# Side-chain swaps in a minibinder against FlgB

The target was the flagellar basal body rod protein FlgB from Eubacteriales.

Target sequence: MVFDRLFTQNRILETAMQATQYKNQVILNNMANIDTPNYKKKTVEFENTLSKAIEETKKTGIDHMGTVMPNIKVSAKQNSTTLDGNSVDIETEMIDFYKNSTKYDFIVNSVLSNSNVTNTVYSTFK

Starting binder sequence: DDDDDDDDDEEIKKLAKRLAPKFLKENLELLQEFKKKLEKKNSKKSPRILRFLKGIIAIFSHRMKKILQ

Backbone model:
């Protein structure tokens, strides 16, 4: 079923903000476990499925935003400098949290400045 | 098409003005909860992490004030 432009843009904006919030929660959970022996950090990747869902929605005129799924990976990467088996690098987590938060800020400011929502979200997460 | 686009742009701005404070508030609550938990820990790593968190909280608080204006 083909949805109008406003419904599609609302879905894209809501989905992007919800995914960004979920990623922030995962990063904060990693930070909370900085002192947990043998903890393996979790990472969230959703940008590929988000950009593909936007492409399919534009191509077909059918809402594909329900196909956006966070890809959660548990890092087995072992830091050679960490003797307790913890894979969390706190400086990396802090940078990733800041970068993810900056994407959110860019989307909001761009939408309020009359930027196209679909293009803004696509370029931010592609 | 342009007339429809103009109406849609105003509705999406209303949506952004509703959603942005909600997500900023949720992020601020998470950051402040994590900050409180970290303050209760006696960890040598806490001062650097606390400085970072205070900076991020200030950024989000500033963004929320700007959006609400």
């Amino acid at each position: 079923m083909v949805f109008d432009r406003l419904f599609t843009q609302n879905r894209i904006l809501e989905t992007a903000m919800q995914a960004t919030q979920y990623k922030n929660q995962v990063i904060l959970n990693n930070m909370a476990n900085i002192d947990t022996p043998n903890y393996k950090k979790k990472t969230v990747e959703f940008e590929n499925t988000l950009s593909k869902a936007i492409e399919e929605t534009k191509k077909t005129g059918i809402d594909h935003m329900g196909t956006v799924m966070p890809n959660i990976k548990v890092s087995a990467k072992q830091n050679s400098t960490t003797l307790d088996g913890n894979s969390v690098d706190i400086e990396t987590e802090m940078i990733d949290f800041y970068k993810n938060s900056t994407k959110y800020d860019f989307i909001v400011n761009s939408v309020l400045s009359n930027s196209n929502v679909t293009n803004t979200v696509y370029s931010t997460f592609k | 098409d342009d007339d429809d686009d103009d109406d849609d742009d105003e509705e999406i701005k209303k949506l952004a003005k509703r959603l942005a404070p909600k997500f900023l508030k949720e992020n601020l609550e998470l950051l402040q909860e994590f900050k409180k938990k970290l303050e209760k820990k006696n960890s040598k790593k806490s001062p650097r992490i606390l400085r970072f968190l205070k900076g991020i909280i200030a950024i989000f608080s500033h963004r929320m004030k700007k959006i609400l204006q």

All structures and effects described here came from computational prediction, not from measurement.

## 1. A16F

The first swap, A16F, replaced a helix 1 alanine that rested against target Val111. Predicted binding got worse, and the starting design was retained. The ring reached target Met17, Val108 and Val111, but binder contacts with target Arg5, Tyr104 and Leu112 were lost, suggesting that its bulk displaced the helix.

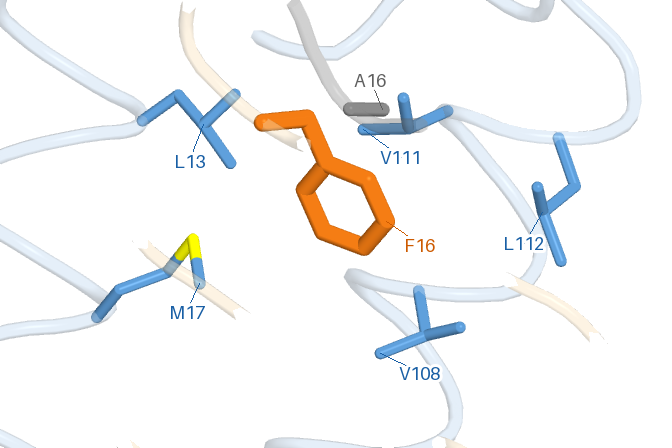
A16F beside target Met17, Val108 and Val111, with the old side chain gray, the new one orange and target residues blue. Only one of the repeated predictions is pictured each time, with dashes for its possible hydrogen bonds; the discussion ignores those that don't recur across predictions.

## 2. R48S

In helix 2, R48S replaced an arginine salt-bridged to target Glu91. Bearing this swap, the binder was predicted to bind about as strongly, and Arg48 stayed. Serine made no lasting contact, so the bridge appeared dispensable.

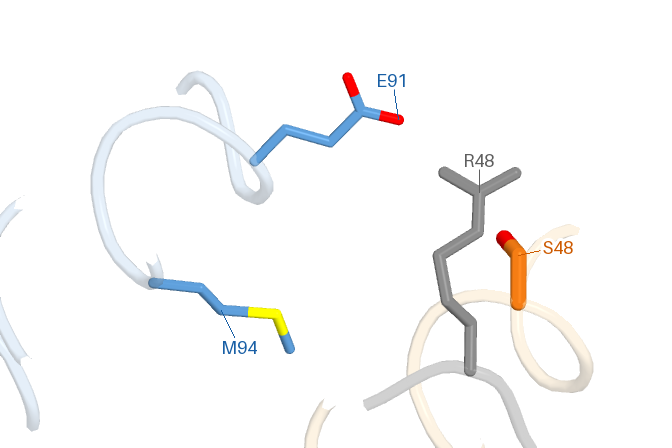
R48S with target Glu91 and Met94.

## 3. L28I and L30F

In helix 1, binder Leu28 had no stable partner, while Leu30 touched target Gln25 and Leu28. L28I with L30F was a predicted gain for binding, and both were carried forward. Ile28 stayed out of contact, Phe30 lay against target Leu28, and binder Lys41 gained a salt bridge to target Asp35. The ring may have covered the target leucine better, although neither swap was tested alone.

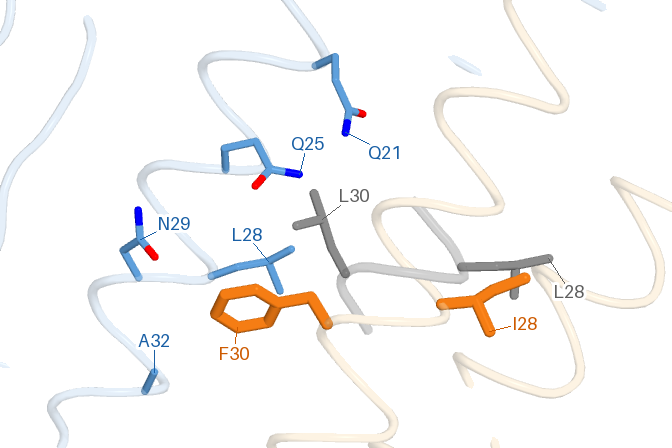
L28I and L30F with target Gln25, Leu28 and Asn29.

## 4. K13V and R63Q

Binder Lys13 touched target Leu112 and hydrogen-bonded to Asn114; in helix 2, Arg63 formed a salt bridge with target Asp105. The K13V/R63Q variant, set against the best design so far, was a weaker binder in the prediction and was dropped. Val13 kept only the leucine contact, and Gln63 hydrogen-bonded to the aspartate. Losing the charge pair was a plausible cause, though this step did not isolate it.

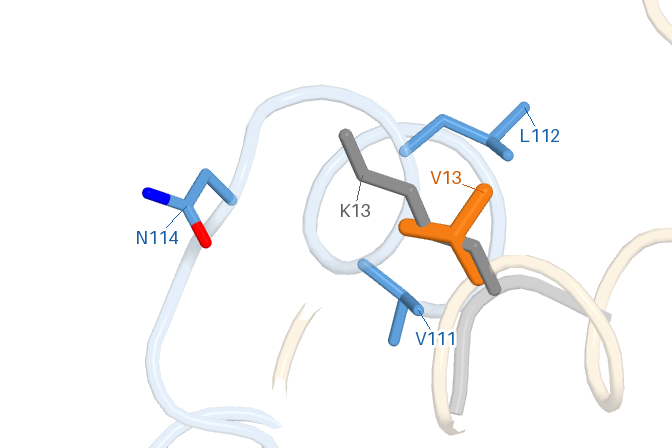
K13V with target Val111, Leu112 and Asn114.

## 5. F23Q

Phe23 in helix 1 lay against target Met17, Gln18, Gln21 and Tyr104. Compared with the best design so far, F23Q produced tighter predicted binding and was adopted. Gln23 still touched target Gln21 and Tyr104, adding a backbone hydrogen bond with the former and a hydrogen bond to the latter. This partly polar patch apparently suited a neutral amide better than a ring.

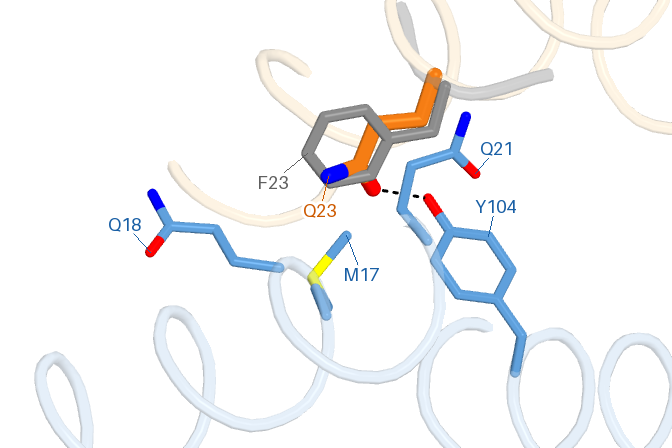
F23Q with target Met17, Gln18, Gln21 and Tyr104.

## 6. E26D and F52E

Binder Glu26 hydrogen-bonded to target Gln21, and Phe52 in helix 2 nestled against target Met31, Met94 and Phe97. With E26D and F52E, the binder's modelled hold loosened sharply, and both were discarded. The complex could not be placed reliably, leaving the new contacts unknown. A carboxylate facing that hydrophobic cluster was the likelier liability.

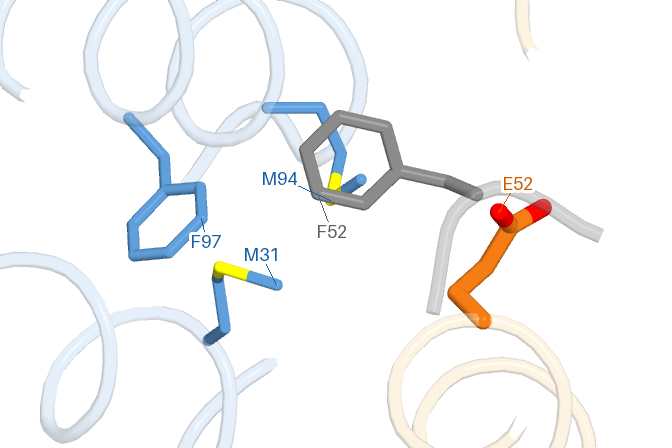
F52E with target Met31, Met94 and Phe97.

## 7. N27T and F30M

Binder Asn27 hydrogen-bonded to target Gln21, while Phe30 now touched target Leu28, Asn29 and Ala32. When it came to N27T with F30M, predicted binding got worse, and neither was kept. Thr27 met target Phe97 instead, and Met30 touched target Asn24 and Leu28. Binder Gln23 also lost its hydrogen bond to target Tyr104, so a disturbed polar network may have contributed.

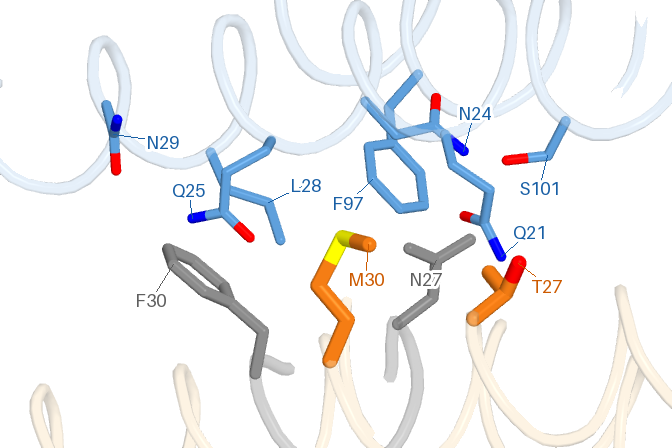
N27T and F30M with target Gln21, Asn24, Leu28 and Phe97.

## 8. L19Y and R48Y

Binder Leu19 sat against target Glu14 and Met17, and Arg48 paired with target Glu91. Bearing L19Y and R48Y, the binder was predicted to bind far less strongly, and the pair was rejected. Tyr19 touched target Met17 and made a backbone hydrogen bond with Tyr104, while Tyr48 hydrogen-bonded to target Glu91. Since the arginine had been dispensable, crowding at position 19 seemed likelier than the lost bridge to explain this.

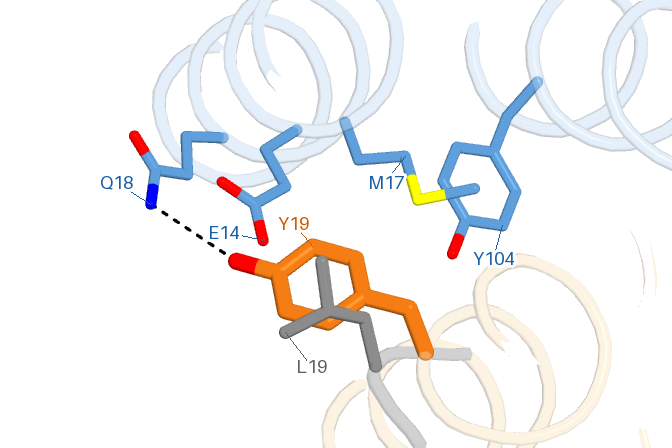
L19Y with target Glu14, Met17 and Tyr104.

## 9. D8F and L19W

Binder Asp8 bridged to target Arg5 and touched Leu6; Leu19 still lay on target Glu14 and Met17. D8F with L19W was a large predicted loss for binding and was set aside. Phe8 spread over target Val2, Arg5, Leu6 and Gln9, and Trp19 added target Leu13. As in step 8, binder Gln23 lost its backbone hydrogen bond with target Gln21, hinting that a large ring at position 19 unsettled the next helical turn.

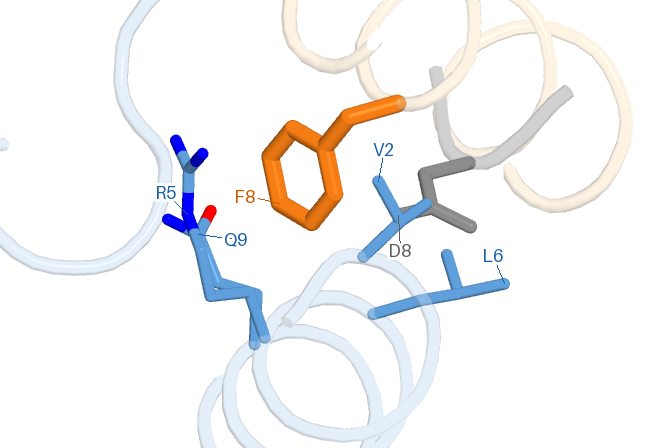
D8F with target Val2, Arg5, Leu6 and Gln9.

## 10. L31M and F34L

In helix 1, Leu31 touched target Leu28, and Phe34 touched target Met31 and Ala32. Set against the best design so far, the L31M/F34L variant was a stronger predicted binder and replaced it. Binder Met31 additionally reached target Phe97, Leu34 kept the ring's partners, and binder Ile49 gained target Ile34 and Met94. Together, the flexible methionine and smaller leucine may have let both helices settle more closely.

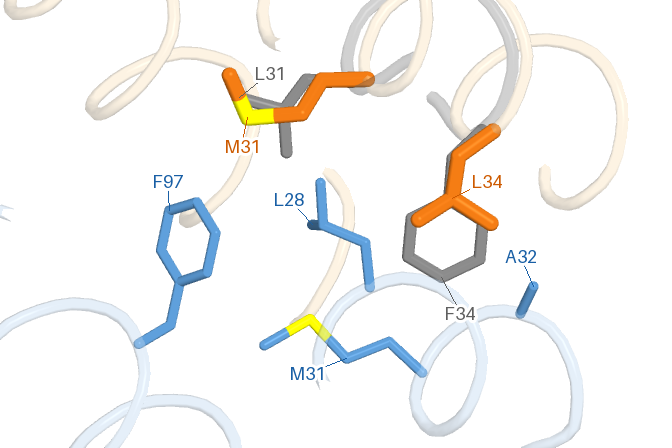
L31M and F34L with target Leu28, Met31, Ala32 and Phe97.

## 11. D8E and F30K

Binder Asp8 now touched only target Leu6, and Phe30 touched target Leu28 and Asn29. D8E with F30K produced roughly equivalent predicted binding and was not adopted. Glu8 restored the bridge to target Arg5 but approached the like-charged Asp4, effects that perhaps cancelled. Lys30 hydrogen-bonded to target Gln25 and still covered target Leu28, suggesting that a ring was not essential.

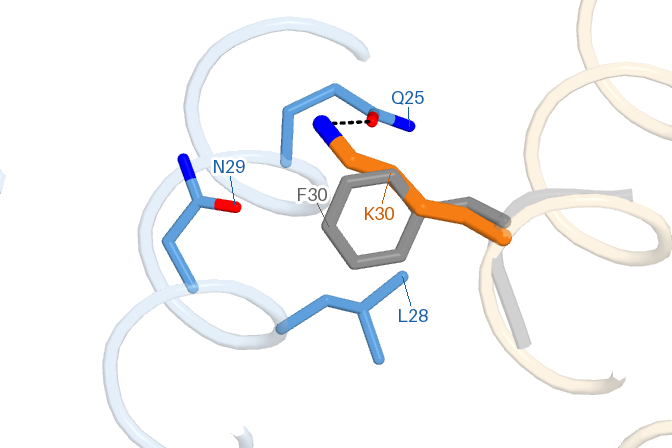
F30K with target Gln25, Leu28 and Asn29.

## 12. N27T and F30K

Binder Asn27 still bonded to target Gln21, and Phe30 rested on target Leu28 and Asn29. With N27T and F30K, the computed hold on the target loosened greatly, so neither was retained. No dependable bound arrangement emerged. Lys30 had been tolerated in step 11, whereas Thr27 had accompanied the loss in step 7, which tentatively implicated removal of the asparagine.

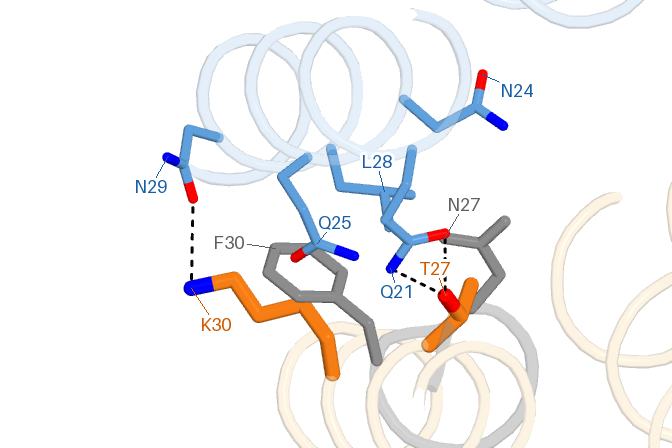
N27T and F30K with target Gln21, Leu28 and Asn29.

## 13. L15N and A20L

In helix 1, Leu15 contacted target Asn10 and Leu13, and Ala20 contacted target Tyr104 and Val108. For L15N with A20L, predicted binding got much worse, and both were dropped. Asn15 hydrogen-bonded to target Asn10 and Glu14 but left Leu13, while Leu20 traded target Val108 for Met17. The new bonds probably could not offset lost hydrophobic contact, added bulk, or both.

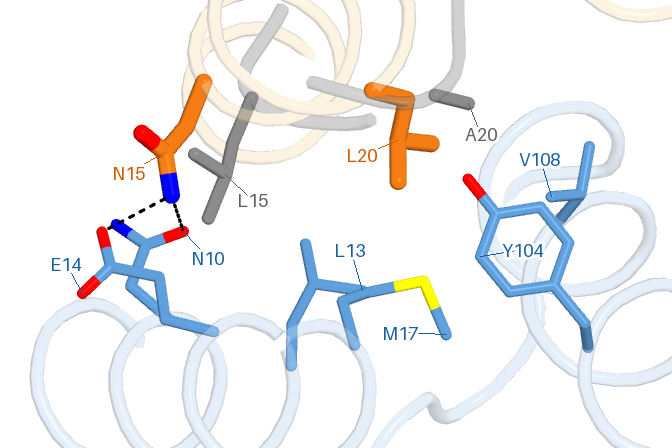
L15N and A20L with target Asn10, Leu13, Tyr104 and Val108.

## 14. K13A and L38S

Binder Lys13 engaged target Leu112 and Asn114, whereas Leu38 only grazed target Ile34. Bearing K13A and L38S, the binder had essentially unchanged predicted strength, and the swaps were not kept. Ala13 merely brushed target Val111 and Leu112, and Ser38 had no regular partner. The lysine's hydrogen bond thus seemed expendable, pointing toward R63Q as the likelier cost in step 4.

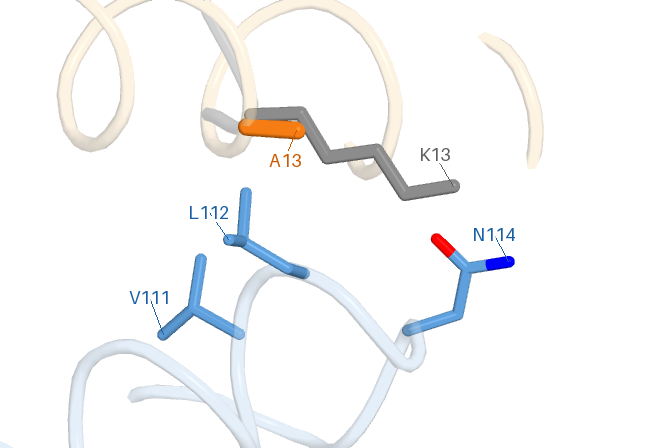
K13A with target Val111, Leu112 and Asn114.

## 15. K45V and F60I

In helix 2, Lys45 touched target Ile34, and Phe60 touched target Phe97 and Ser101. K45V with F60I was approximately binding-neutral in the prediction and was not carried forward. Val45 met target Ile90, while Ile60 scarcely reached target Ser101. New packing elsewhere, including binder Leu24 on target Tyr104, may have compensated.

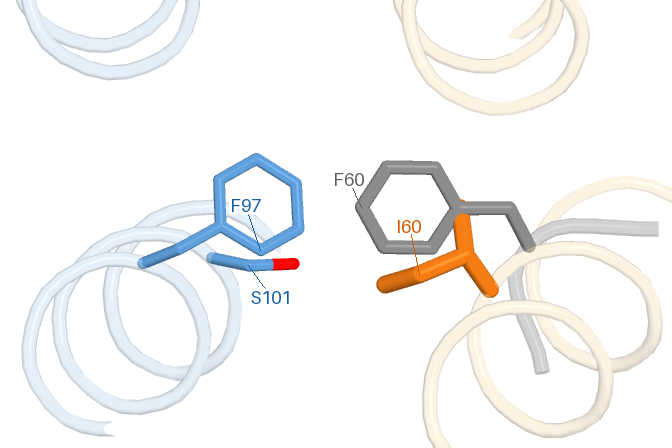
F60I with target Phe97 and Ser101.

## 16. Q23E and I49A

Binder Gln23 bonded with target Gln21 and Tyr104, and Ile49 lay among target Ile34, Ile90 and Met94. The Q23E/I49A variant was a far weaker predicted binder than the best design so far and was discarded. Its placement was too uncertain to assign contacts. Either a charge in the hydrogen-bond network or a cavity in the hydrophobic cluster could have been responsible.

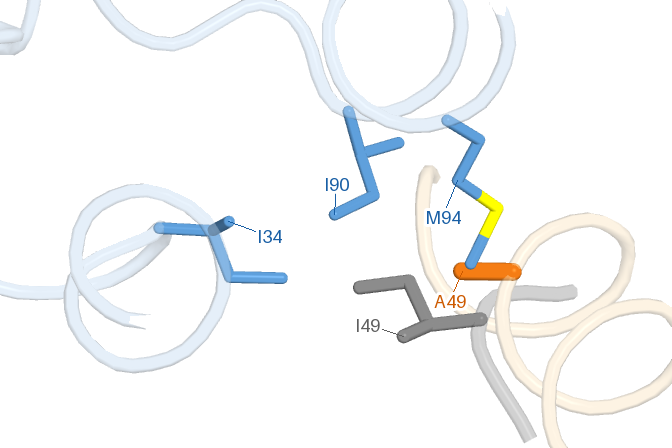
I49A with target Ile34, Ile90 and Met94.

## 17. D9G and A16E

Binder Asp9 skimmed target Asn114, and Ala16 lightly touched target Leu13, Met17, Val111 and Leu112. D9G with A16E produced much looser predicted binding and was rejected. Gly9 made no persistent contact, and Glu16 pressed against target Val108. As with Phe16, a larger residue probably fitted this nonpolar site poorly, though glycine may also have destabilized the helix.

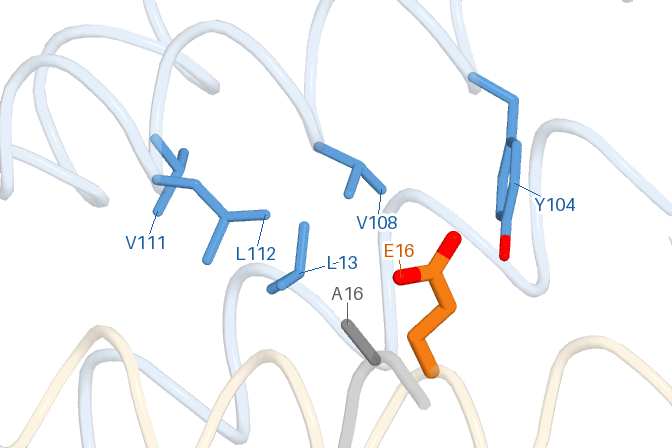
A16E with target Leu13, Val108, Val111 and Leu112.

## Final design and target preferences

The best design overall came from step 10 and carried F23Q, L28I, L30F, L31M and F34L. It was predicted to bind far better than the start, with a confidently modelled interface.

Final binder sequence: DDDDDDDDDEEIKKLAKRLAPKQLKENIEFMQELKKKLEKKNSKKSPRILRFLKGIIAIFSHRMKKILQ

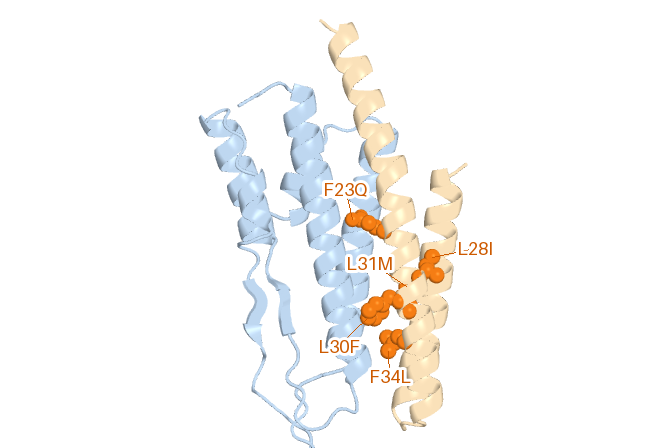
The final complex, with the target pale blue, the binder pale orange and side chains that differ from the start as orange spheres.

The predictions favored hydrophobic packing on either side of a polar center. At that center, neutral amides at binder positions 23 and 27 suited the patch around target Gln21 and Tyr104. On one side, binder Phe30, Met31, Leu34, Ile49 and Phe52 covered the cluster around target Leu28, Met31, Met94 and Phe97. On the other, leucines at binder positions 15 and 19 and alanines at 16 and 20 suited the surface around target Leu13, Met17 and Val108. Binder Arg63 appeared worth keeping opposite target Asp105, whereas positions 13, 38, 45, 48 and 60 tolerated some smaller residues.

Because most swaps came in pairs, these assignments were largely inferred. The predictions disfavored designs with added bulk at binder positions 16, 19 or 20, acidic residues at 16, 23 or 52, asparagine at 15, threonine at 27, or alanine at 49.